An aspartate in a surface loop, with a short helix and a strand nearby, marks the site on a putative methylmalonyl-CoA epimerase that this nanobody faces. Every structure and every effect on binding described here is a computed prediction, with no measurement behind it.

The target sequence: MNQIDHIAIAVFSIQKTARTFSNLFNWEFSDIEVLPNQGVKVSFASLGDLHIELIEPMSDHSTLHTFLIKRGEGLHHIALKSGDIQADLSQLGELGMQLIQKGAQNGANGKRIAFISPKETSGVLIELCEPLKGEKQEDA

The starting nanobody: QVQLVESGGGLVQAEGSLRLSCLVSGDVDLDFAVGWYRQAPGKQREFVARIGLLDRTKYADSVRGRFTISKDNSKKTLYLQMGSLQPEDTAVYYCRLRYDSDYWGQGTQVTVSS

Predicted structure:
């Protein structure tokens, strides 16, 4: 848990923000992926080993939409790479940390993820992100 | 309910042109990646072309320079302009949309005669 996998930015429009960052910095964002269980759309740009994730709510009823209305667009969470997400969750549980959801769940690009309550991390939403085992076949 | 309906297929002579259309209906827009695939008899379905975020396009090597993908968001329609058609382009052409799942059209037959 000492490497950043991605930094997520909450946005109203992936299309608009991706265009802005492409124009300013030549970042290339992936095609949009829908995560229905999380109620969000996502897109990633690779900056070396680190990714920038844009997250957009699918509906006005999502937790992400509430975030955007109250706080505006901006940094949403930092994701740390986990080599063994179950072991890392057990260790954090022994240290008294709380998860937002029960256990690990499936995230973007087939990765396993879990969110840690920001209550104990100075208000920073932290994600643990375990890489997909084996190679995911690209959409050709 | 999301549905995709292809049209514009038919019989054309080699070196001819066709324009395929794919009408997308339902509560979805074309900000998602949409594309064309094709399947010739006895072969696996293969990628033809895709248009994605910021209108970025990708083409199979076999069609690059001859085919052009485009879309009209106001009509919710995806297009494939096919030029310099050859007999090996004969296939059923399918429209694909990746939204909350994979959506496919029923296909439209393109036949290129010599």

Numbering runs sequentially along each chain, without an antibody scheme. That aspartate is target D31, and in the starting model it meets binder A33, R50 and the backbone of L53. The binder has a D31 of its own, so the chain matters. All substitutions are in the binder, and each candidate is made from and compared with the reference, the best design so far.

What does L53->K do in CDR2? The candidate is predicted to bind far worse. The leucine lies against target I14, Q15, F29 and I32, while its backbone hydrogen-bonds to target D31. With lysine, the complex cannot be modelled reliably. A likely reason is that this largely hydrophobic patch suits a compact, branched side chain and offers little to a charged one.

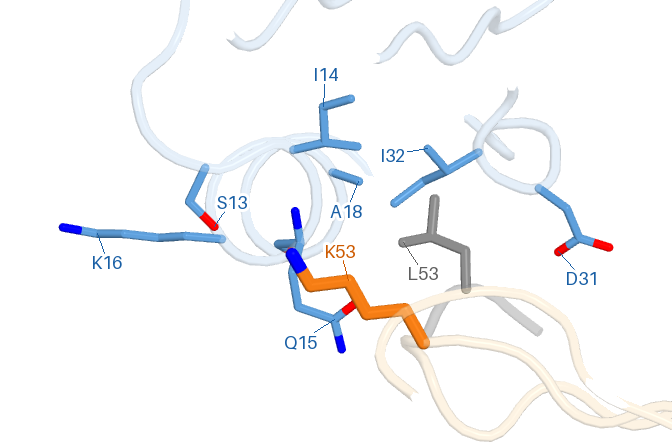
L53->K laid onto the reference pose near target I14, Q15, D31 and I32, with the old side chain gray, the new one orange and target residues blue. Each close-up shows one of several predicted models, with close polar atoms joined by dashes; the description keeps to bonds found in a majority of the models.

How does F32->D/L54->G/Y99->I fare? It is expected to hurt badly. In the reference, CDR1's F32 covers target I32, V34 and K41, CDR2's L54 rests on target A18 and R19, and CDR3's Y99 touches target V34. The candidate finds no dependable placement. Shrinking all three side chains probably strips away hydrophobic contact, though no single substitution can be blamed.

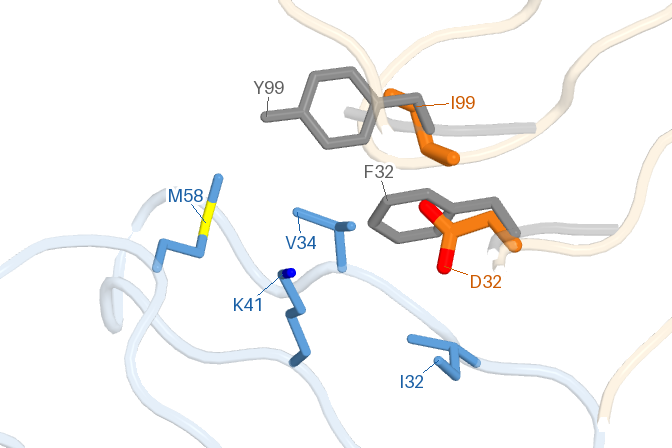
F32->D and Y99->I laid onto the reference pose beside target I32, V34 and K41.

What about F32->N/L54->Y/R56->L? Predicted binding is much worse, and the binding mode becomes uncertain. R56, in CDR2, forms a salt bridge with target E28 and a hydrogen bond to the backbone of target F29, and a leucine side chain can do neither. Losing the ring at binder 32 or adding one at 54 may also contribute.

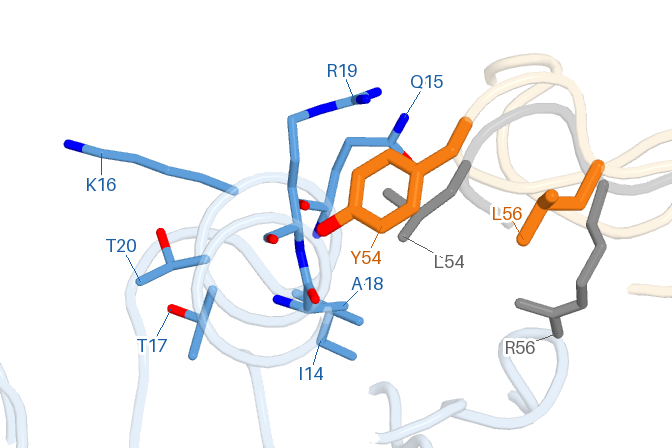
L54->Y and R56->L laid onto the reference pose, with target Q15, A18 and R19.

What happens with F32->H? This is expected to help, and the candidate becomes the reference. Histidine keeps the contacts with target I32 and K41 but lets go of target V34, while neighbouring binder D31 gains a hydrogen bond to target Q15. A smaller, more polar ring plausibly suits a spot bordered by both an isoleucine and a lysine.

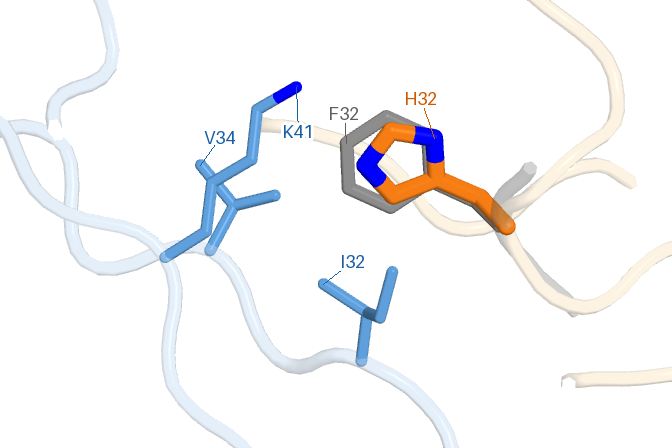
F32->H beside target I32, V34 and K41.

How does H32->E/G52->K/R56->Y compare? It is predicted to bind far worse, with no trustworthy model of the complex. The candidate gives up the ring against target I32 and K41 and the salt bridge to target E28. It also puts a long side chain on G52, a CDR2 residue that only grazes target D31. Any of these could be responsible.

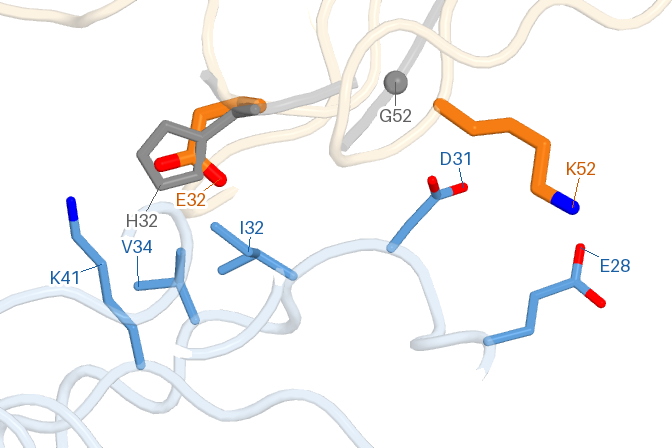
H32->E and G52->K with target E28, D31, I32 and K41.

And G52->Y by itself? It is expected to hurt greatly. The glycine makes only a faint contact with target D31, yet with tyrosine no clear pose emerges. Glycine may leave room for the target loop to approach, or let CDR2 take the shape that presents L53. A position with little contact is not necessarily free to change.

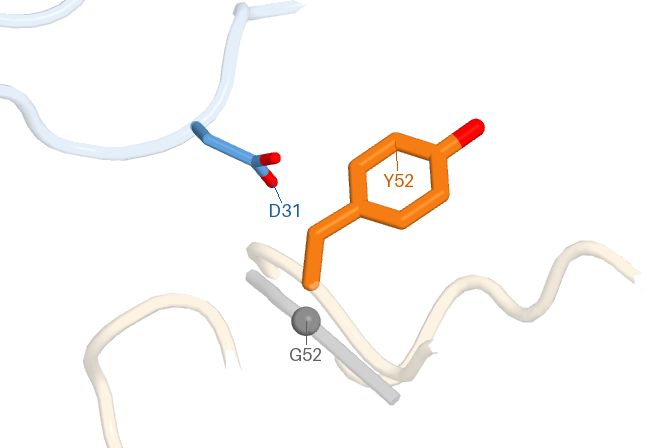
G52->Y next to target D31.

What is the effect of L53->Y? Binding is predicted to be far worse. The leucine's fit among target I14, Q15, F29 and I32 gives way to an unresolved placement. Since both lysine and tyrosine fare poorly, charge cannot be the whole explanation, and the size and shape of leucine seem to matter too.

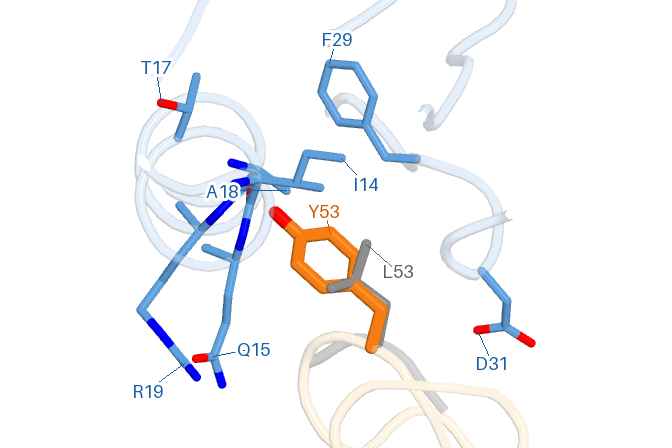
L53->Y laid onto the reference pose among target I14, Q15, F29 and D31.

What does L54->F bring? A large drop in predicted binding. Phenylalanine keeps leucine's contacts with target A18 and R19 and also reaches target Q15. However, binder L53 loses target I14 and F29, and binder D31 loses its hydrogen bond to target Q15. The larger ring appears to lever its neighbour off the hydrophobic patch.

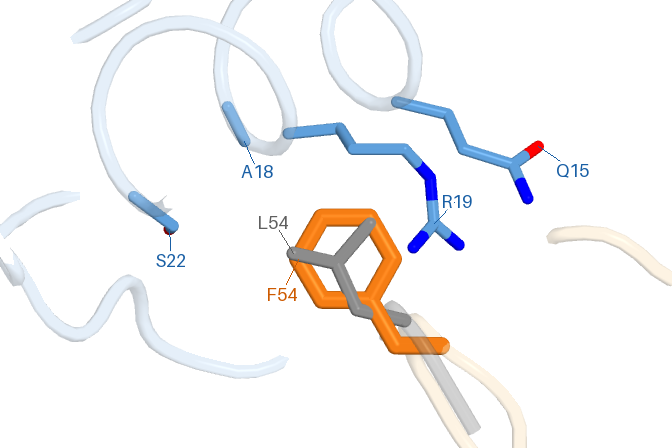
L54->F against target Q15, A18, R19 and S22.

How does L54->R turn out? It is expected to hurt severely, leaving the nanobody without a convincing position. Arginine would bring a positive charge up to target R19, where leucine offers a neutral surface. Repulsion may contribute, but the result with phenylalanine suggests that extra bulk is itself unwelcome against this helix.

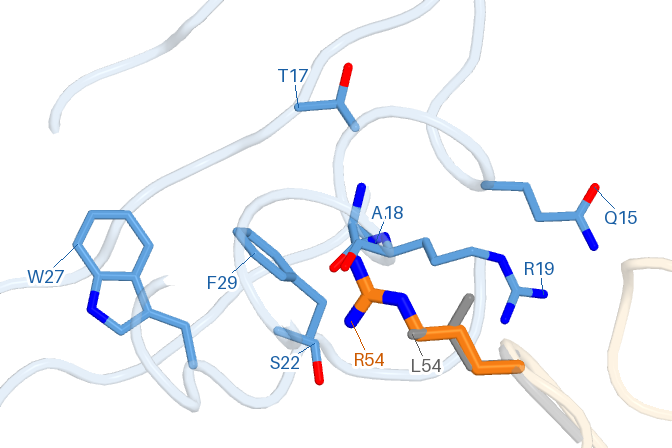
L54->R laid onto the reference pose near target Q15, A18, R19 and S22.

What comes of V34->M/D100->T/S101->T? The candidate is predicted to bind better and takes over as the reference. In CDR3, D100 only brushes target V34 and P36, whereas T100 settles against P36, perhaps because a neutral, methyl-bearing side chain suits proline. Binder positions 34 and 101 make no lasting target contact before or after. Elsewhere, binder D29 gains a salt bridge to target K41 and framework F47 regains contact with target A140, while binder D31's hydrogen bond to target Q15 disappears. The credit belongs to the set as a whole.

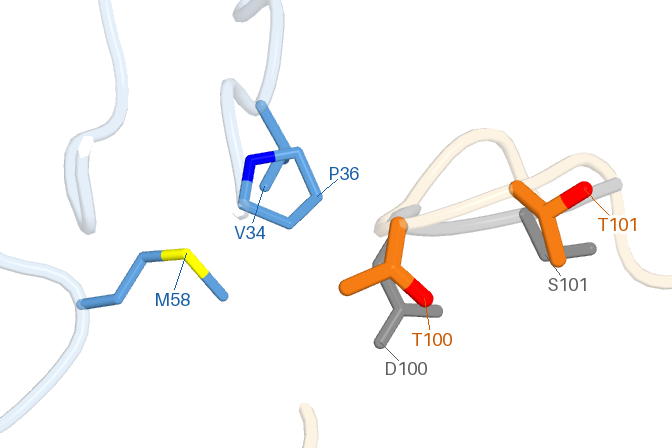
D100->T and S101->T with target V34, P36 and M58.

What does D29->T do in CDR1? Predicted binding is about unchanged, and the reference stays. The salt bridge to target K41 fades to a glancing contact, binder F47 leaves target A140, and binder D31 comes near the like-charged target E56. The contacts do not explain why this costs so little, but the salt bridge looks dispensable.

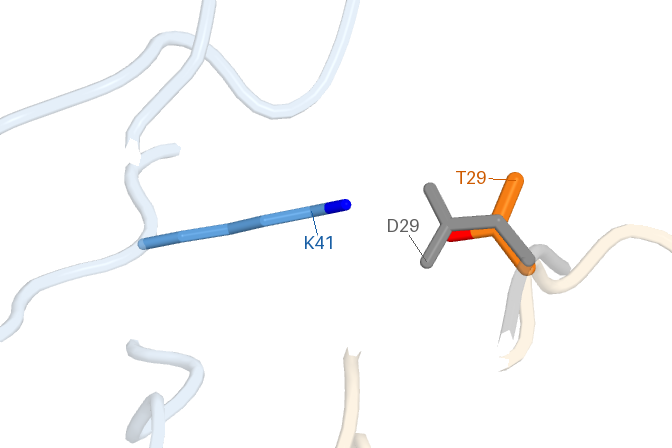
D29->T beside target K41.

How about D29->P/R50->I/L53->K? This candidate is predicted to bind much worse and cannot be placed with any assurance. It removes the salt bridges from binder D29 to target K41 and from CDR2's R50 to target D31. It also repeats L53->K, which is very costly alone, so it says little about the other two substitutions.

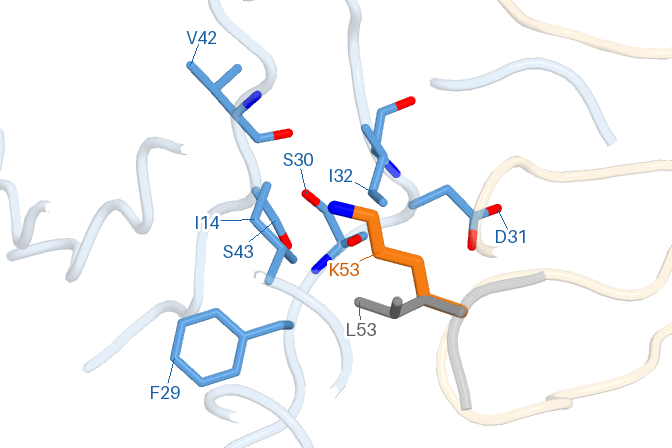
L53->K laid onto the reference pose near target I14, F29, D31 and I32.

Where does H32->F/R50->Y/R56->Y lead? It is expected to hurt heavily, and the modelled complex is unreliable. In the current reference, both arginines form salt bridges with target D31, R56 also pairs with target E28, and H32 hydrogen-bonds to target K41. The starting design docks with phenylalanine at 32, so losing the positive charges facing the acidic loop is the likelier cause.

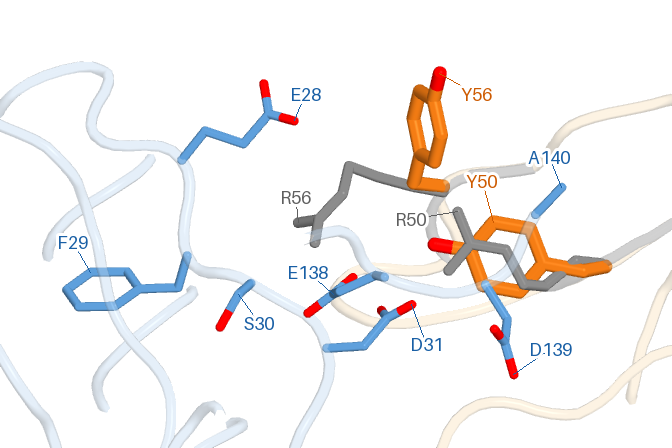
R50->Y and R56->Y laid onto the reference pose with target E28, F29, D31 and A140.

What follows from H32->F/R98->K/T100->D? The candidate is predicted to bind worse. F32 regains target V34 but cannot hydrogen-bond to target K41, and D100 lies against target V34 instead of P36. In CDR3, R98 merely skims target D31 and D139, while K98 forms a salt bridge with target E138. Binder Y99 also picks up target M58, but binder D29 loses target K41 and binder D31 loses target Q15. The new contacts apparently fail to offset reverting positions 32 and 100, although the lysine's own effect is unknown.

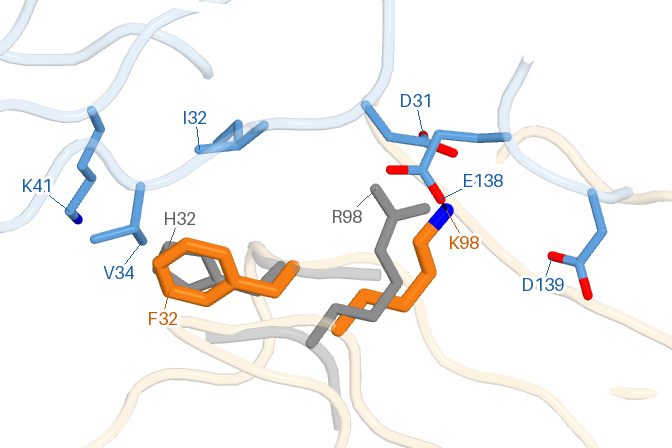
H32->F and R98->K with target I32, V34, K41 and E138.

How does H32->D/G52->K/T100->L perform? Far worse binding is predicted, with no settled pose. The histidine ring against target I32 and K41 is gone, and leucine replaces the threonine at target P36. Every candidate with a large side chain at binder 52 fares badly, so the lysine is a suspect, and leucine at 100 cannot be judged separately.

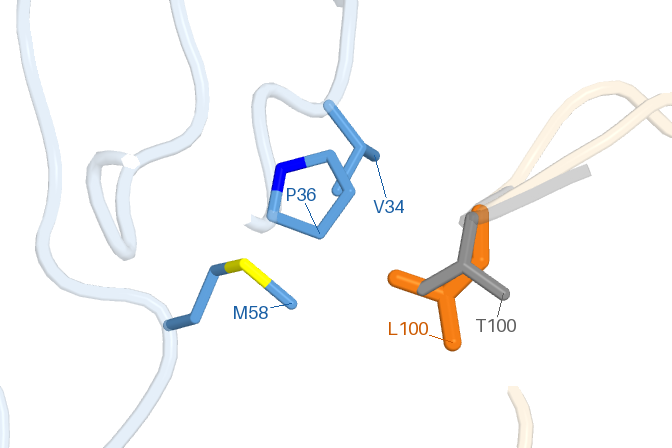
T100->L near target V34, P36 and M58.

What is the result of D31->W/A33->Y/L53->Q? It is expected to hurt a great deal, and no credible complex is found. In CDR1, binder D31 touches target Q15 and binder A33 sits against target D31, so large rings there may crowd the interface. Glutamine at 53 also brings a polar group to the patch around target I14 and I32.

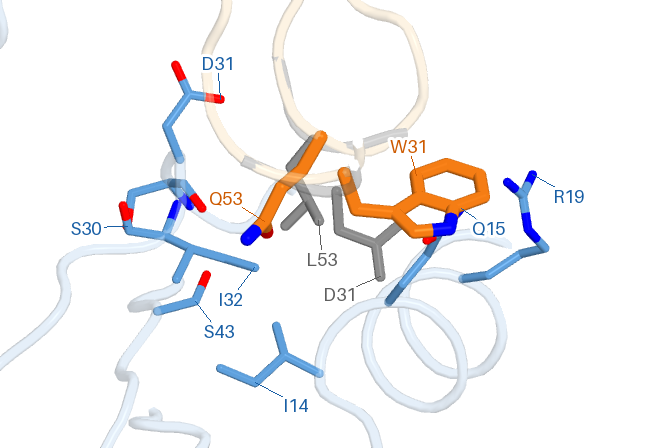
L53->Q and D31->W laid onto the reference pose near target I14, Q15, D31 and I32.

What does Y99->F change? It is expected to make little difference, so tyrosine stays. Either ring lies against target V34, which suggests that the hydroxyl adds little to this hydrophobic contact.

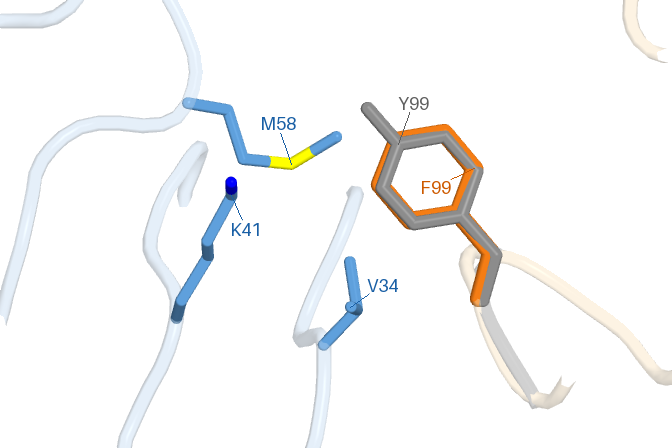
Y99->F with target V34, K41 and M58.

And R96->K, at the base of CDR3? It is predicted to bind about as well as the reference, which is kept. Arginine and lysine both just graze target A140, so this swap preserves the charge and disturbs little.

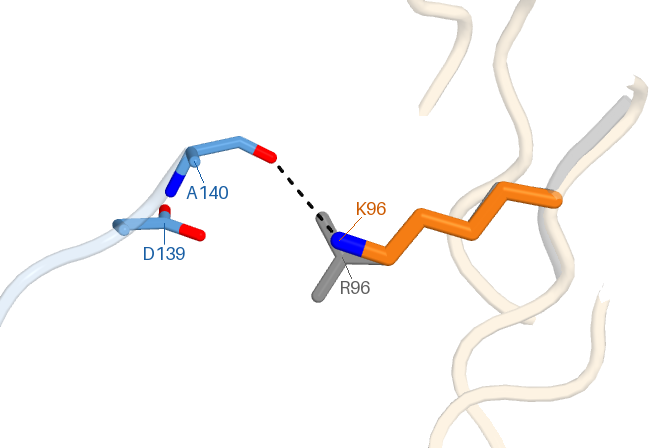
R96->K near target D139 and A140.

The best design carries F32->H/V34->M/D100->T/S101->T. It is predicted to bind far better than the start, with moderate confidence in the modelled interface.

Its sequence: QVQLVESGGGLVQAEGSLRLSCLVSGDVDLDHAMGWYRQAPGKQREFVARIGLLDRTKYADSVRGRFTISKDNSKKTLYLQMGSLQPEDTAVYYCRLRYTTDYWGQGTQVTVSS

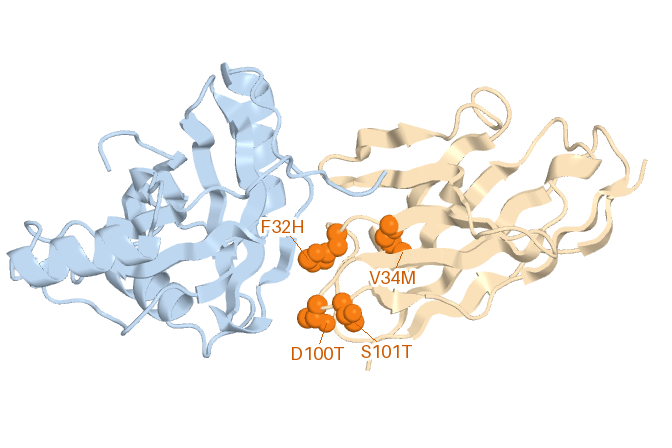
The final complex, with the target pale blue, the binder pale orange and the side chains that differ from the start as orange spheres.

The predictions favor an interface built around CDR2. They favor leucine at binder 53 against target I14, Q15, F29 and I32, leucine at 54 against the helix bearing target A18 and R19, and glycine at 52. Arginines at binder 50 and 56 complement target D31 and E28, although they are only ever replaced alongside other residues.

Around that core, the models prefer histidine to phenylalanine at binder 32, facing target I32 and K41, and accept either tyrosine or phenylalanine at 99 against target V34. Threonine at 100, against target P36, is favored in company with M34 and T101. Framework Y37 and F47 meet target A140, while binder 29 and 96 each tolerate the single substitution tried alone. The predictions argue against aromatic or positively charged replacements at 53 and 54, bulk at 52, and combinations that remove the positive charges facing the target's acidic loop.